The most distinctive residue of the site was a serine on the target, the one to which carrier domains attach their phosphopantetheine arm. It stood at the start of a helix, between an aspartate and a phenylalanine, in a carrier domain-containing protein from Micromonosporaceae. The binder was an antibody Fv. Structures and outcomes alike were computed, and the verdicts rest on predicted interfaces, not on measured affinities.

Target: MQATFAAVAERISVTSGVAVDRLRPETTLKELALDSFLLVEMAVDLQEEFDAIFTQEDLHRVSTVGDLVELLNTTQAADVRARSAANHG

Starting Fv, heavy then light chain: VH: QVQLVESGGGSVQPGRSLRLSCEASGFTLSNGNMHWVRQPPGKGLEWVSSIDDIIDIIAYADSVKGRFTISRDNARNSLYLQMNSLRLEDTAFYYCAKWIVGGDDWGAYPTYWGQGTLVTVSS VL: QSVLTQPPSASGTPGQRVTISCSGSSSNIGANSVYWYQQLPGTAPKLLIYRNNNRPSGVPDRFSGSRSGTSASLAISGLRSEDEADYYCAAADNSDGIKRVFGTGTKVTVL

Predicted complex (target, then binder):
Amino acid sequence: MQATFAAVAERISVTSGVAVDRLRPETTLKELALDSFLLVEMAVDLQEEFDAIFTQEDLHRVSTVGDLVELLNTTQAADVRARSAANHG
Amino acid sequence: QVQLVESGGGSVQPGRSLRLSCEASGFTLSNGNMHWVRQPPGKGLEWVSSIDDIIDIIAYADSVKGRFTISRDNARNSLYLQMNSLRLEDTAFYYCAKWIVGGDDWGAYPTYWGQGTLVTVSS
Amino acid sequence: QSVLTQPPSASGTPGQRVTISCSGSSSNIGANSVYWYQQLPGTAPKLLIYRNNNRPSGVPDRFSGSRSGTSASLAISGLRSEDEADYYCAAADNSDGIKRVFGTGTKVTVL
Repeated sequence: MQATFAAVAERISVTSGVAVDRLRPETTLKELALDSFLLVEMAVDLQEEFDAIFTQEDLHRVSTVGDLVELLNTTQAADVRARSAANHG
Repeated sequence: QVQLVESGGGSVQPGRSLRLSCEASGFTLSNGNMHWVRQPPGKGLEWVSSIDDIIDIIAYADSVKGRFTISRDNARNSLYLQMNSLRLEDTAFYYCAKWIVGGDDWGAYPTYWGQGTLVTVSS
Repeated sequence: QSVLTQPPSASGTPGQRVTISCSGSSSNIGANSVYWYQQLPGTAPKLLIYRNNNRPSGVPDRFSGSRSGTSASLAISGLRSEDEADYYCAAADNSDGIKRVFGTGTKVTVL
């Protein structure tokens, strides 16, 4: 399922308490004032909602909400499995 | 076997200080979210403080803010709680806990608990 | 205001279903996942349910959790004598920085 900024922003708003209309693609994850535990819980929720598979290392390389949306869209579960099978040669 | 072991509890008079320690074995404390939680005898659990070294965040319950200091020493694989200006209401079992466990990508098992150490504040 | 409300006690006979409510606010349960802990007499708390409705390895499937709005619930089906314990809900609270709150605790008695 493709992630949109609007859908991801709604999830972030619930977890962080930041109003959804104050979230922008350039908003940084650090600005959200979430600790690593809450960031992990948000990441798990997003992976389930959008059927994506990424690692905590992938998350640590994300700076902004827009980057997070892109991460979700480039790590769809089917694509990750296909890449993993291709690399096993 | 993974364990958290608290130590440093004891009996003290009001206004005195104690330092609690929590040593981890079987896993590392680094890159995680560590907590102190207390429980007065016969009463419920109360969160006291947390430290998160991934995001550099430390938090305290209002009841202990300004009196207690949480810290950790990664080289000793240990978590500490410096408790100053102790009061009668600080009497409790003090547990350390880890809420996020590294090494499984997403911390699917966010809590290990120690067995607790008793702090008694009485005159 | 940083407390989750639970009934002080609940009871049942072996085989019955017992539910424990946990009531919070928009800044805790309304925003964040709920955790449940079991505390047997004289022991440290043990994680029973994580992220609302997940069981760690070794926790029987007769324990289940749910979260809706600003409330959560723990259910124990097929009640057994070894379930006699104190039960606590917990959640993060984002009203003033990053804090944690526990429920007031529920003592479950098996009759």

Residues were numbered sequentially along each chain. Binder residues carry the prefix H: or L:, and residues without a prefix belong to the target. The serine was S36, flanked by D35 and F37. Around it lay a greasy surface (L34, L38, V40, V44) edged with acids (E41, D45, E48). In the starting model, H:D52 hydrogen-bonded to S36 despite sitting close to the like-charged D35. H:W106 covered a broad patch from V40 to L59, L:Y35 met F37 and E41, and L:R100 formed a salt bridge with D35.

## H:D52→R/H:W106→H

Due to H:D52→R/H:W106→H, the interaction was predicted to be severely undermined, and the starting design remained the incumbent. H:D52, in CDR-H2, had touched D35 and S36 and hydrogen-bonded to the serine's side chain and backbone. H:W106, in CDR-H3, had packed against V40, A43, V44, Q47, F54, T55, Q56 and L59 and hydrogen-bonded to the backbone of F54. Neither new side chain could be placed reliably in the model. Histidine is smaller and more polar than tryptophan, so it was probably a poor cover for so wide a patch, but the two replacements were not separated.

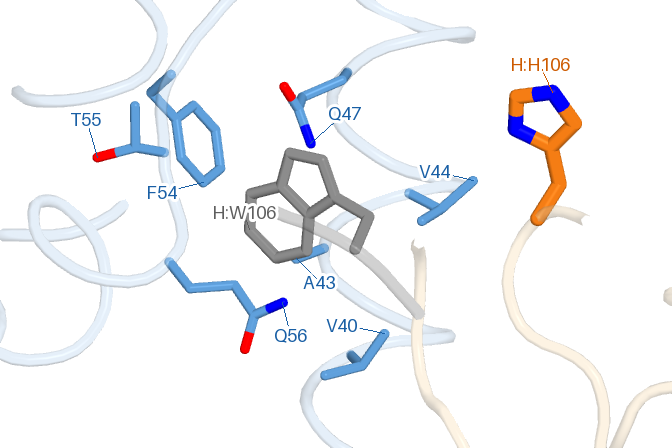
Close-up of H:W106→H laid onto the earlier design's pose, near V40, A43, V44, Q47, F54, T55 and Q56, with the old side chain gray, the new one orange and the target's residues blue. Throughout, dashed lines are the polar contacts of just the one model drawn; some don't hold up in repeat predictions, and the text doesn't count them.

## H:D52→F/L:R51→F

Flag on H:D52→F/L:R51→F: a large affinity loss was predicted, and the incumbent stood. H:D52 was again the residue bonded to S36, while L:R51, in CDR-L2, had lain against E41. The model gave no dependable position for either phenylalanine. A phenylalanine side chain cannot form the hydrogen bonds that the aspartate made with S36, which may account for part of the loss. The share owed to L:R51 could not be told.

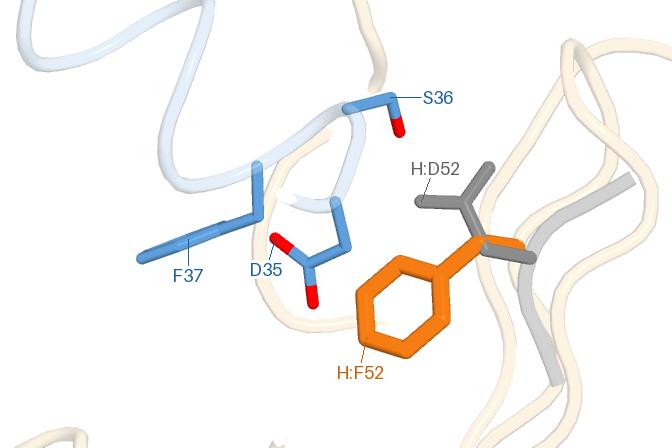
Close-up of H:D52→F laid onto the earlier design's pose, near D35, S36 and F37.

## H:I54→T/H:D105→H

The H:I54→T/H:D105→H mutant showed essentially unchanged predicted binding, and the incumbent was kept. H:I54, in CDR-H2, had packed on S36, and the smaller threonine made only marginal contact there. H:D105, in CDR-H3, had no steady contact with the target, and neither did its histidine replacement. Elsewhere H:I55 lost S36, and L:R51 exchanged its packing on E41 for a salt bridge with E48. That new charge pairing may have offset the lost packing.

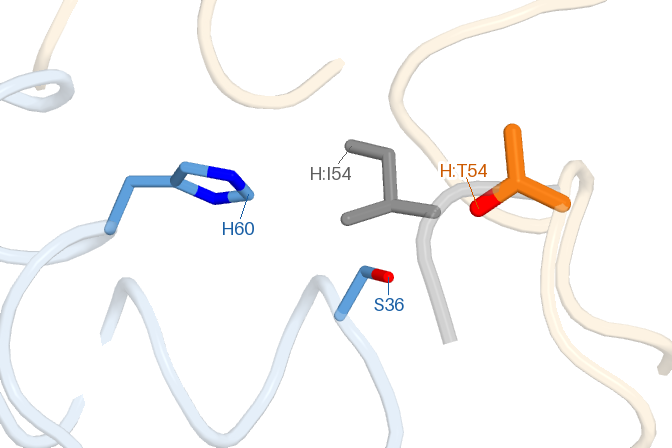
Close-up of H:I54→T, near S36 and H60.

## L:S33→T/L:Y35→H

After L:S33→T/L:Y35→H, the binder was expected to hold on to the target more loosely than the incumbent did, so the incumbent was retained. Both positions lie in CDR-L1. L:S33 had made only slight contact with E41, whereas L:Y35 had packed on F37 and E41 and hydrogen-bonded to E41. Neither replacement was placed with confidence. Histidine offers a smaller, more polar ring than tyrosine, and it probably suited the F37 surface less well, although the threonine may also have contributed.

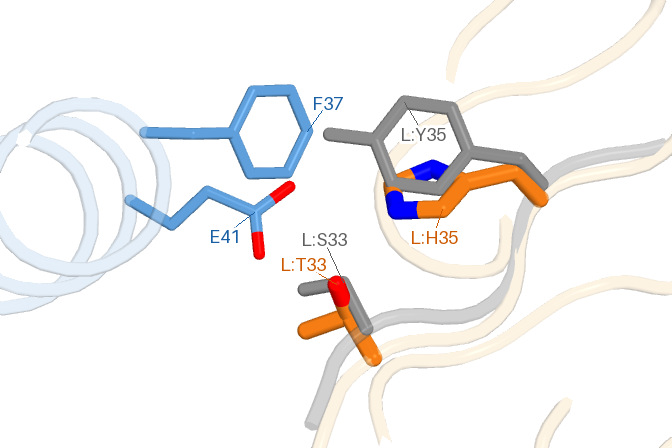
Close-up of L:Y35→H and L:S33→T laid onto the earlier design's pose, near F37 and E41.

## L:S33→N

Due to L:S33→N, the interaction was predicted to be reinforced, and the mutant became the new incumbent. This was a single replacement, so the gain belonged to it. The serine had hardly reached E41, while the asparagine packed on that residue and hydrogen-bonded to it. Asparagine is longer than serine and still polar, which probably let it engage the acid. Contacts also appeared from H:Y109 to F37 and V40, and from L:N94 to G17.

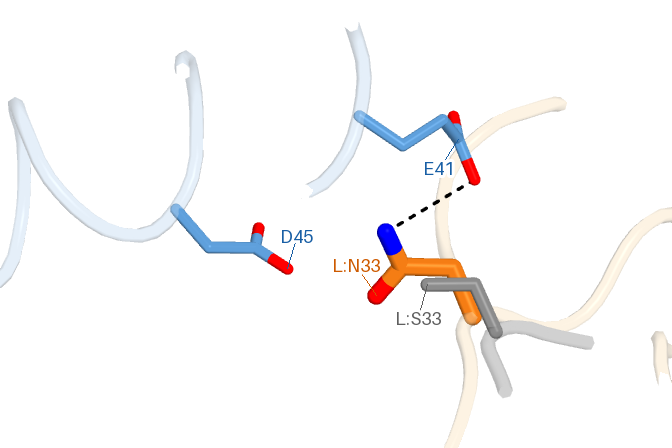
Close-up of L:S33→N, near E41 and D45.

## H:Y109→L/L:N33→S

Flag on H:Y109→L/L:N33→S: a probable no-op for predicted affinity, and the incumbent was unchanged. In CDR-H3, H:Y109 had packed on F37 and V40, and the leucine kept only F37. In CDR-L1, the return to serine gave up the hydrogen bond to E41 and left a marginal touch. Meanwhile H:I54 reached H60, H:I55 reached D35 and H:I57 reached K30. These new contacts may have compensated for the lost ones, so the value of L:N33 seemed to depend on its surroundings.

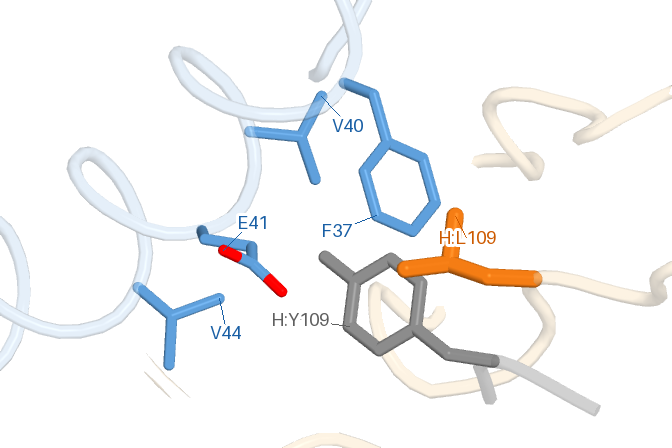
Close-up of H:Y109→L, near F37, V40, E41 and V44.

## H:I100→E/L:N32→F

The H:I100→E/L:N32→F mutant showed better predicted binding, and it became the incumbent with both replacements carried forward. In CDR-H3, position 100 made only a faint contact with F37 before and after. In CDR-L1, L:N32 had only grazed T15 and L38, whereas L:F32 packed on T15, L34 and L38. An aromatic ring suits such a greasy surface, a likely contribution to the gain, though H:E100 was never tested apart from it. H:I55 also gained D35 and L39, and L:N33 hydrogen-bonded to D45. Contacts from H:V101 to S36 and from H:Y109 to V40 were lost.

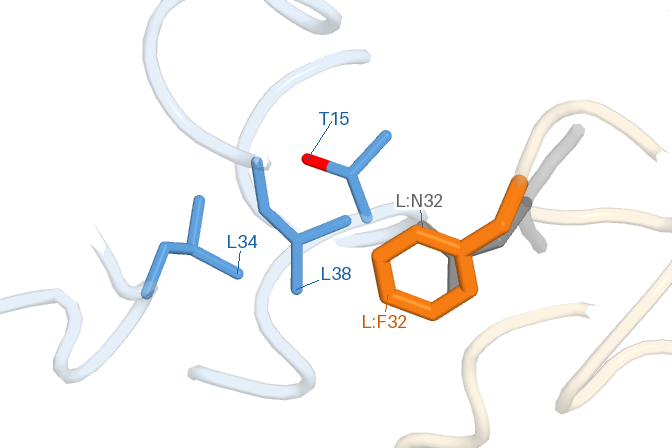
Close-up of L:N32→F, near T15, L34 and L38.

## H:A108→I/L:A92→V

After H:A108→I/L:A92→V, the binder was predicted to hold on to the target more loosely than the incumbent did, and the incumbent stayed. H:A108, in CDR-H3, had packed on F37, but the isoleucine found no steady contact. In CDR-L3, L:V92 still packed on L38, as the alanine had. Contacts from H:I55 to L39, L:A31 to V14 and L:F32 to L34 disappeared, while H:I57 gained D35 and L:I98 gained L38. Both new side chains were larger, and the added bulk may have disturbed their neighbours.

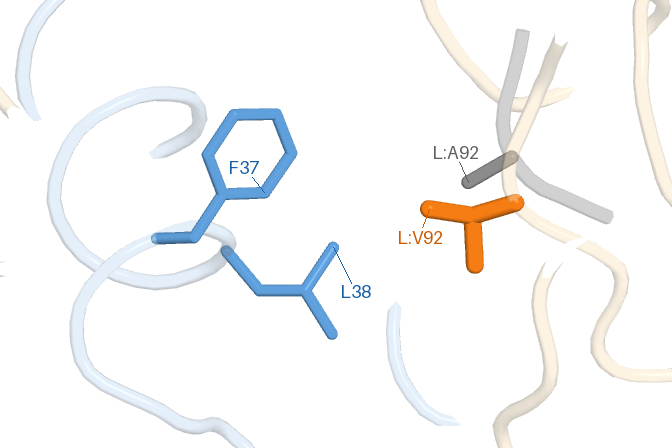
Close-up of L:A92→V, near F37 and L38.

## H:I55→L

Due to H:I55→L, the interaction was predicted to be essentially undisturbed, and the incumbent was retained. This CDR-H2 residue packed on D35, S36 and L39, and the leucine kept all three contacts. Isoleucine and leucine are equal in size and similarly hydrophobic, which probably explains the tie. The close approach of H:D52 to the like-charged D35 was no longer seen, with no clear benefit.

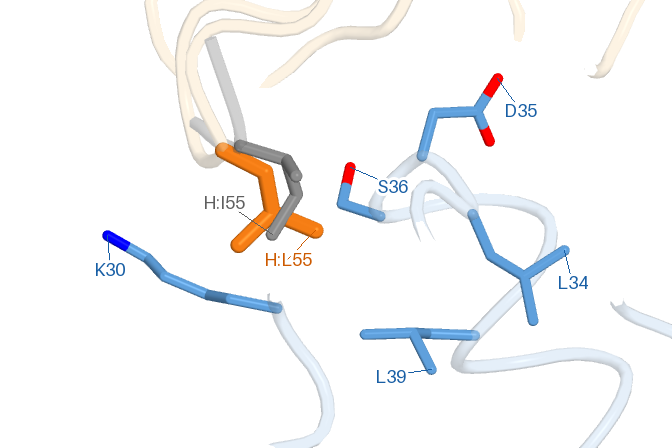
Close-up of H:I55→L, near K30, L34, D35, S36 and L39.

## H:I55→W/L:A31→G

Flag on H:I55→W/L:A31→G: a probable affinity loss by prediction, and the incumbent stood. The tryptophan kept S36 and L39 but exchanged D35 for K30. In CDR-L1, L:A31 had packed on V14, and the glycine only skimmed V14 and T15. L:F32 lost L34 and L:N33 lost its hydrogen bond to D45, although H:W106 gained Q47. Tryptophan is far bulkier than isoleucine and may have fitted less well, but the glycine could equally have been to blame.

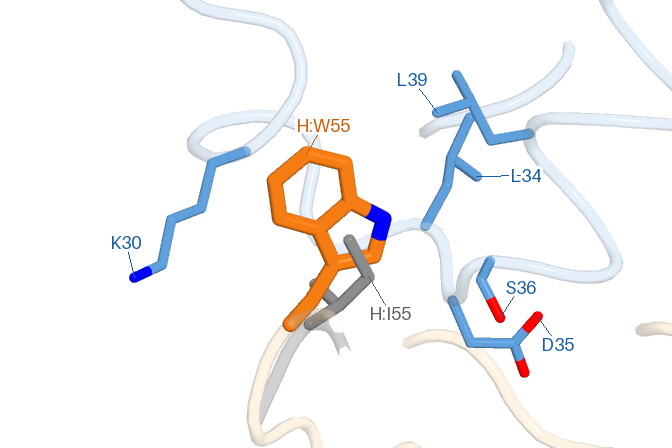
Close-up of H:I55→W, near K30, L34, D35, S36 and L39.

## L:A92→I

The L:A92→I mutant showed poorer predicted binding, and the incumbent was unchanged. As the only replacement, it accounted for the loss. The alanine had packed on L38, and the isoleucine touched both F37 and L38. H:D56 even gained a salt bridge with K30, H:I57 gained D35, and H:V101 moved from V40 to S36. Yet L:A31 lost V14 and L:F32 lost L34, so the larger side chain may have crowded its light-chain neighbours.

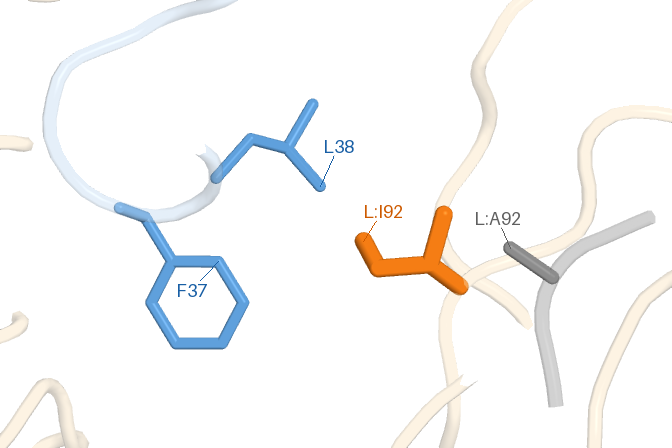
Close-up of L:A92→I, near F37 and L38.

## L:F32→L/L:R100→L

After L:F32→L/L:R100→L, the binder was expected to hold on to the target far more loosely than the incumbent did, and the incumbent was kept. L:L32 packed on T15 but lost L34 and L38. In CDR-L3, L:R100 had formed a salt bridge with D35 and packed on L38, whereas the leucine had no steady contact. H:I54 and H:I55 lost S36, and H:I55 also lost L39, while H:I57 gained D35 and L:I98 gained L38. Leucine carries no charge to pair with D35, a likely cause of part of the damage.

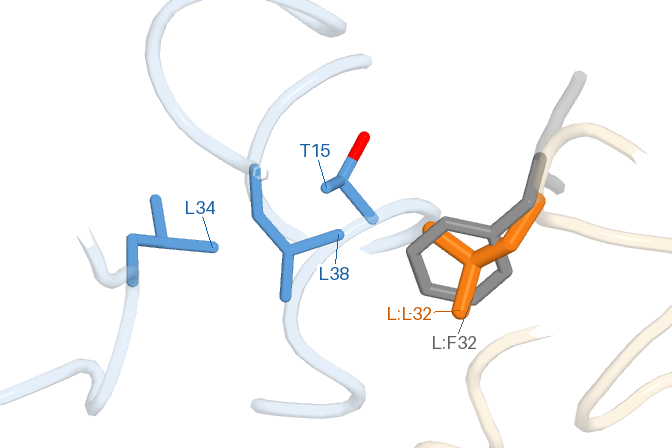
Close-up of L:F32→L, near T15, L34 and L38.

## H:N33→I/L:F32→L

Due to H:N33→I/L:F32→L, the interaction was predicted to be left about as it was, and the incumbent remained. In CDR-H1, H:N33 had hydrogen-bonded to D35 and packed on F37, and the isoleucine packed on both. L:L32 again kept only T15. Hydrogen bonding from L:N33 to D45, the salt bridge from L:R51 to E48 and packing of L:I98 on L34 were lost. H:I57 gained D35, H:V101 gained S36 and H:W106 gained Q47, which may have balanced the account.

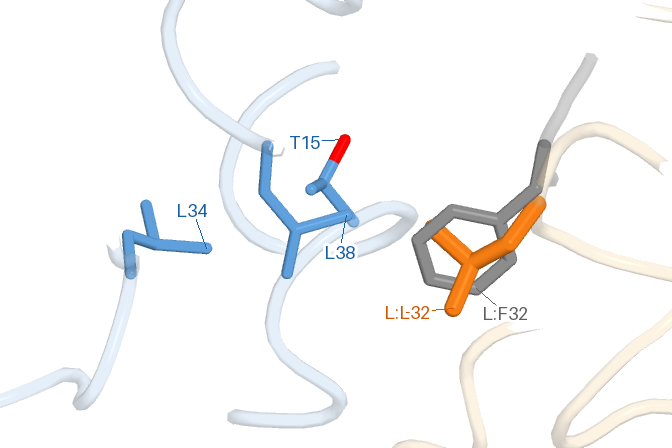
Close-up of L:F32→L, near T15, L34 and L38.

## H:G102→L/L:G30→I

Flag on H:G102→L/L:G30→I: a probable affinity gain by prediction, and the mutant became the incumbent with both replacements carried forward. Neither new side chain made much direct contact: position 102, in CDR-H3, still just grazed Q56, and position 30, in CDR-L1, just grazed V14. The changes appeared nearby. H:W106 packed on Q47 and hydrogen-bonded to it, and the backbone of L:A31 hydrogen-bonded to T15. The contacts did not show which replacement was responsible.

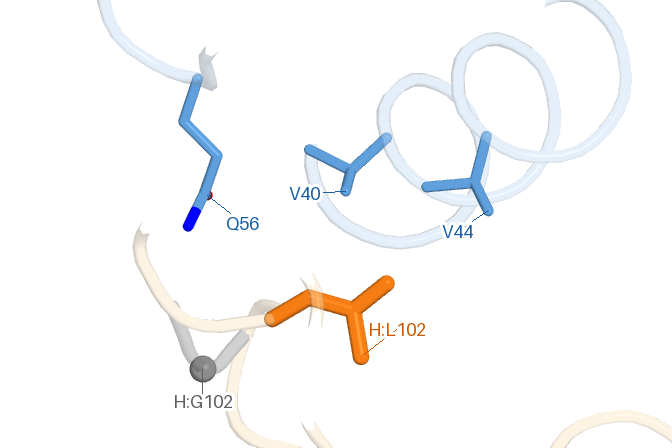
Close-up of H:G102→L, near V40, V44 and Q56.

## H:N33→R/H:V101→F

The H:N33→R/H:V101→F mutant showed far poorer predicted binding, and the incumbent stood. On paper the contacts had improved. The asparagine's hydrogen bond to D35 gave way to an arginine salt bridge with the same residue, and in CDR-H3 the phenylalanine packed on F37, V40 and E41 where the valine had only brushed F37 and Q56. The listed contacts therefore did not explain the large loss.

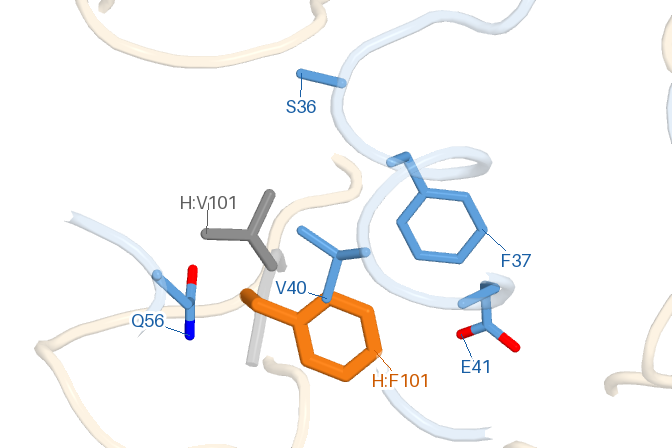
Close-up of H:V101→F, near S36, F37, V40, E41 and Q56.

## H:I55→V/L:F32→D

After H:I55→V/L:F32→D, the binder was predicted to hold on to the target far more loosely than the incumbent did, so the incumbent was retained. The shorter valine kept D35 but lost S36 and L39. The aspartate gave up T15, L34 and L38 and sat close to E41, an acid of like charge. That repulsion, in place of greasy packing, probably hurt, although the valine's share was not isolated. The hydrogen bonds from H:W106 to Q47 and from the L:A31 backbone to T15 also vanished, as did the salt bridge from L:R51 to E48. New packing from H:I57 to D35, H:W106 to A43 and L:I98 to L38 did not make up for this.

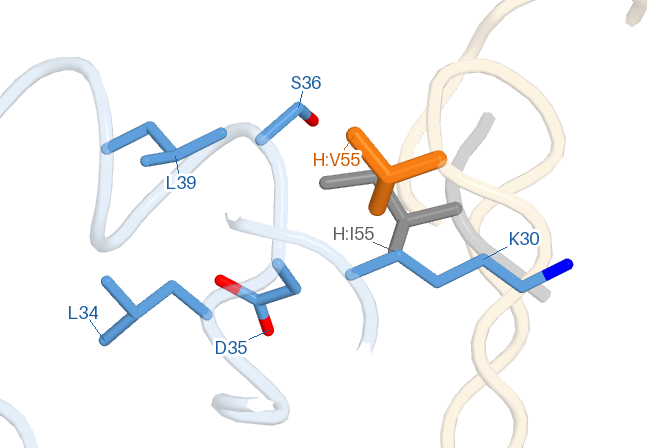
Close-up of H:I55→V, near K30, L34, D35, S36 and L39.

## H:N33→L/L:Y35→G

Due to H:N33→L/L:Y35→G, the interaction was predicted to be undermined, and the incumbent was unchanged. H:L33 lost the hydrogen bond to D35 but packed on D35 and F37. L:Y35 had packed on F37 and E41 and hydrogen-bonded to E41, and the glycine kept no steady contact. With no side chain to offer, glycine probably accounted for much of the loss, though the pair was not separated. H:I55 also lost L39, H:W106 its hydrogen bond to Q47 and L:F32 its contact with L34, while H:V101 gained S36 and H:W106 gained A43.

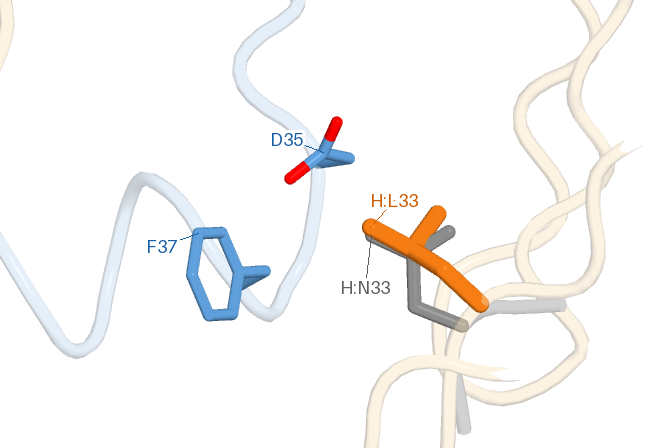
Close-up of H:N33→L, near D35 and F37.

## L:R100→G

Flag on L:R100→G: a large affinity loss was predicted, and the incumbent was kept. The arginine had formed a salt bridge with D35 and packed on L38. The model offered no reliable placement for the mutant, so its contacts could not be compared. This was the only replacement, so the loss was its own, and glycine's lack of a charged side chain to pair with D35 was the likely reason.

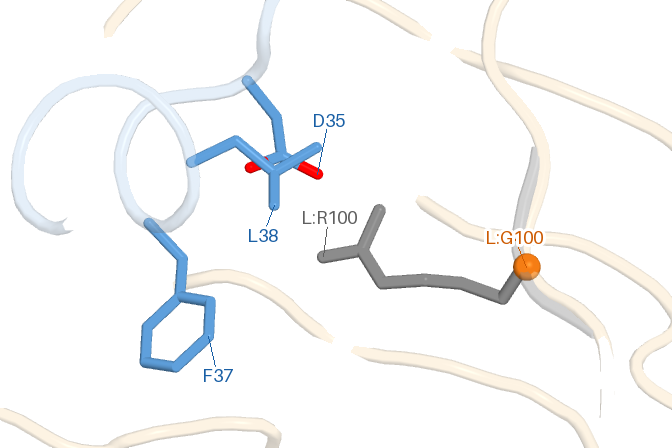
Close-up of L:R100→G laid onto the earlier design's pose, near D35, F37 and L38.

## The final design and what the target favored

The last incumbent was the best design overall. It carried H:I100→E, H:G102→L, L:G30→I, L:N32→F and L:S33→N, and it was predicted to bind far better than the start, through a confidently modelled interface.

Final Fv, heavy then light chain: VH: QVQLVESGGGSVQPGRSLRLSCEASGFTLSNGNMHWVRQPPGKGLEWVSSIDDIIDIIAYADSVKGRFTISRDNARNSLYLQMNSLRLEDTAFYYCAKWEVLGDDWGAYPTYWGQGTLVTVSS VL: QSVLTQPPSASGTPGQRVTISCSGSSSNIIAFNVYWYQQLPGTAPKLLIYRNNNRPSGVPDRFSGSRSGTSASLAISGLRSEDEADYYCAAADNSDGIKRVFGTGTKVTVL

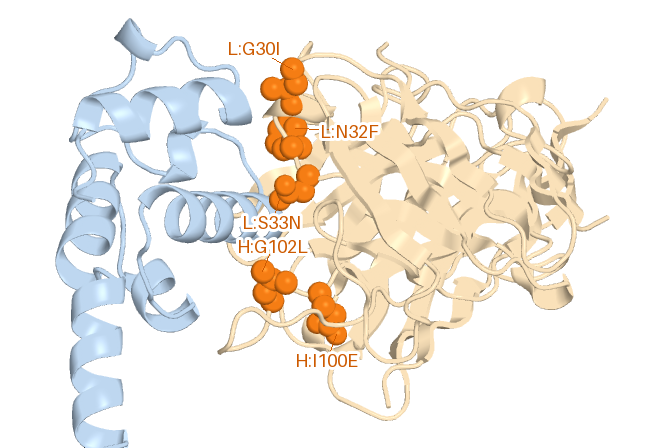
The whole final complex, with the target pale blue, the binder pale orange and the side chains that differ from the start shown as orange spheres.

The predictions favored a binder that answered D35 with a positive charge. L:R100 was the clearest case, since its loss alone was costly. Beside it, position L:92 was best kept small: isoleucine alone weakened the predicted binding, and valine did so in company. H:D52 appeared to serve S36 through hydrogen bonds despite its like charge near D35, but both of its replacements were tested alongside others.

The greasy surface called for hydrophobic side chains of suitable size. A broad aromatic at H:106 covered V40, V44 and F54, and a tyrosine at L:35 joined F37 to E41, although neither was tested alone. At H:55, isoleucine and leucine served equally, while valine and tryptophan appeared only in weaker pairs. At L:32, phenylalanine arrived with a gain and leucine was tolerated in one pair, but aspartate belonged to a pair that failed badly.

Along the acidic edge, polar or positive side chains fitted best. L:N33 helped when introduced alone, though its reversal was tolerated beside H:Y109→L, and L:R51 paired with D45 and E48 in the final model. The predictions advised against placing new acids near E41, adding bulk at L:92 or giving up the charge at L:100. They also advised against trusting contacts alone, since H:N33→R/H:V101→F gained a salt bridge and packing and still fared far worse.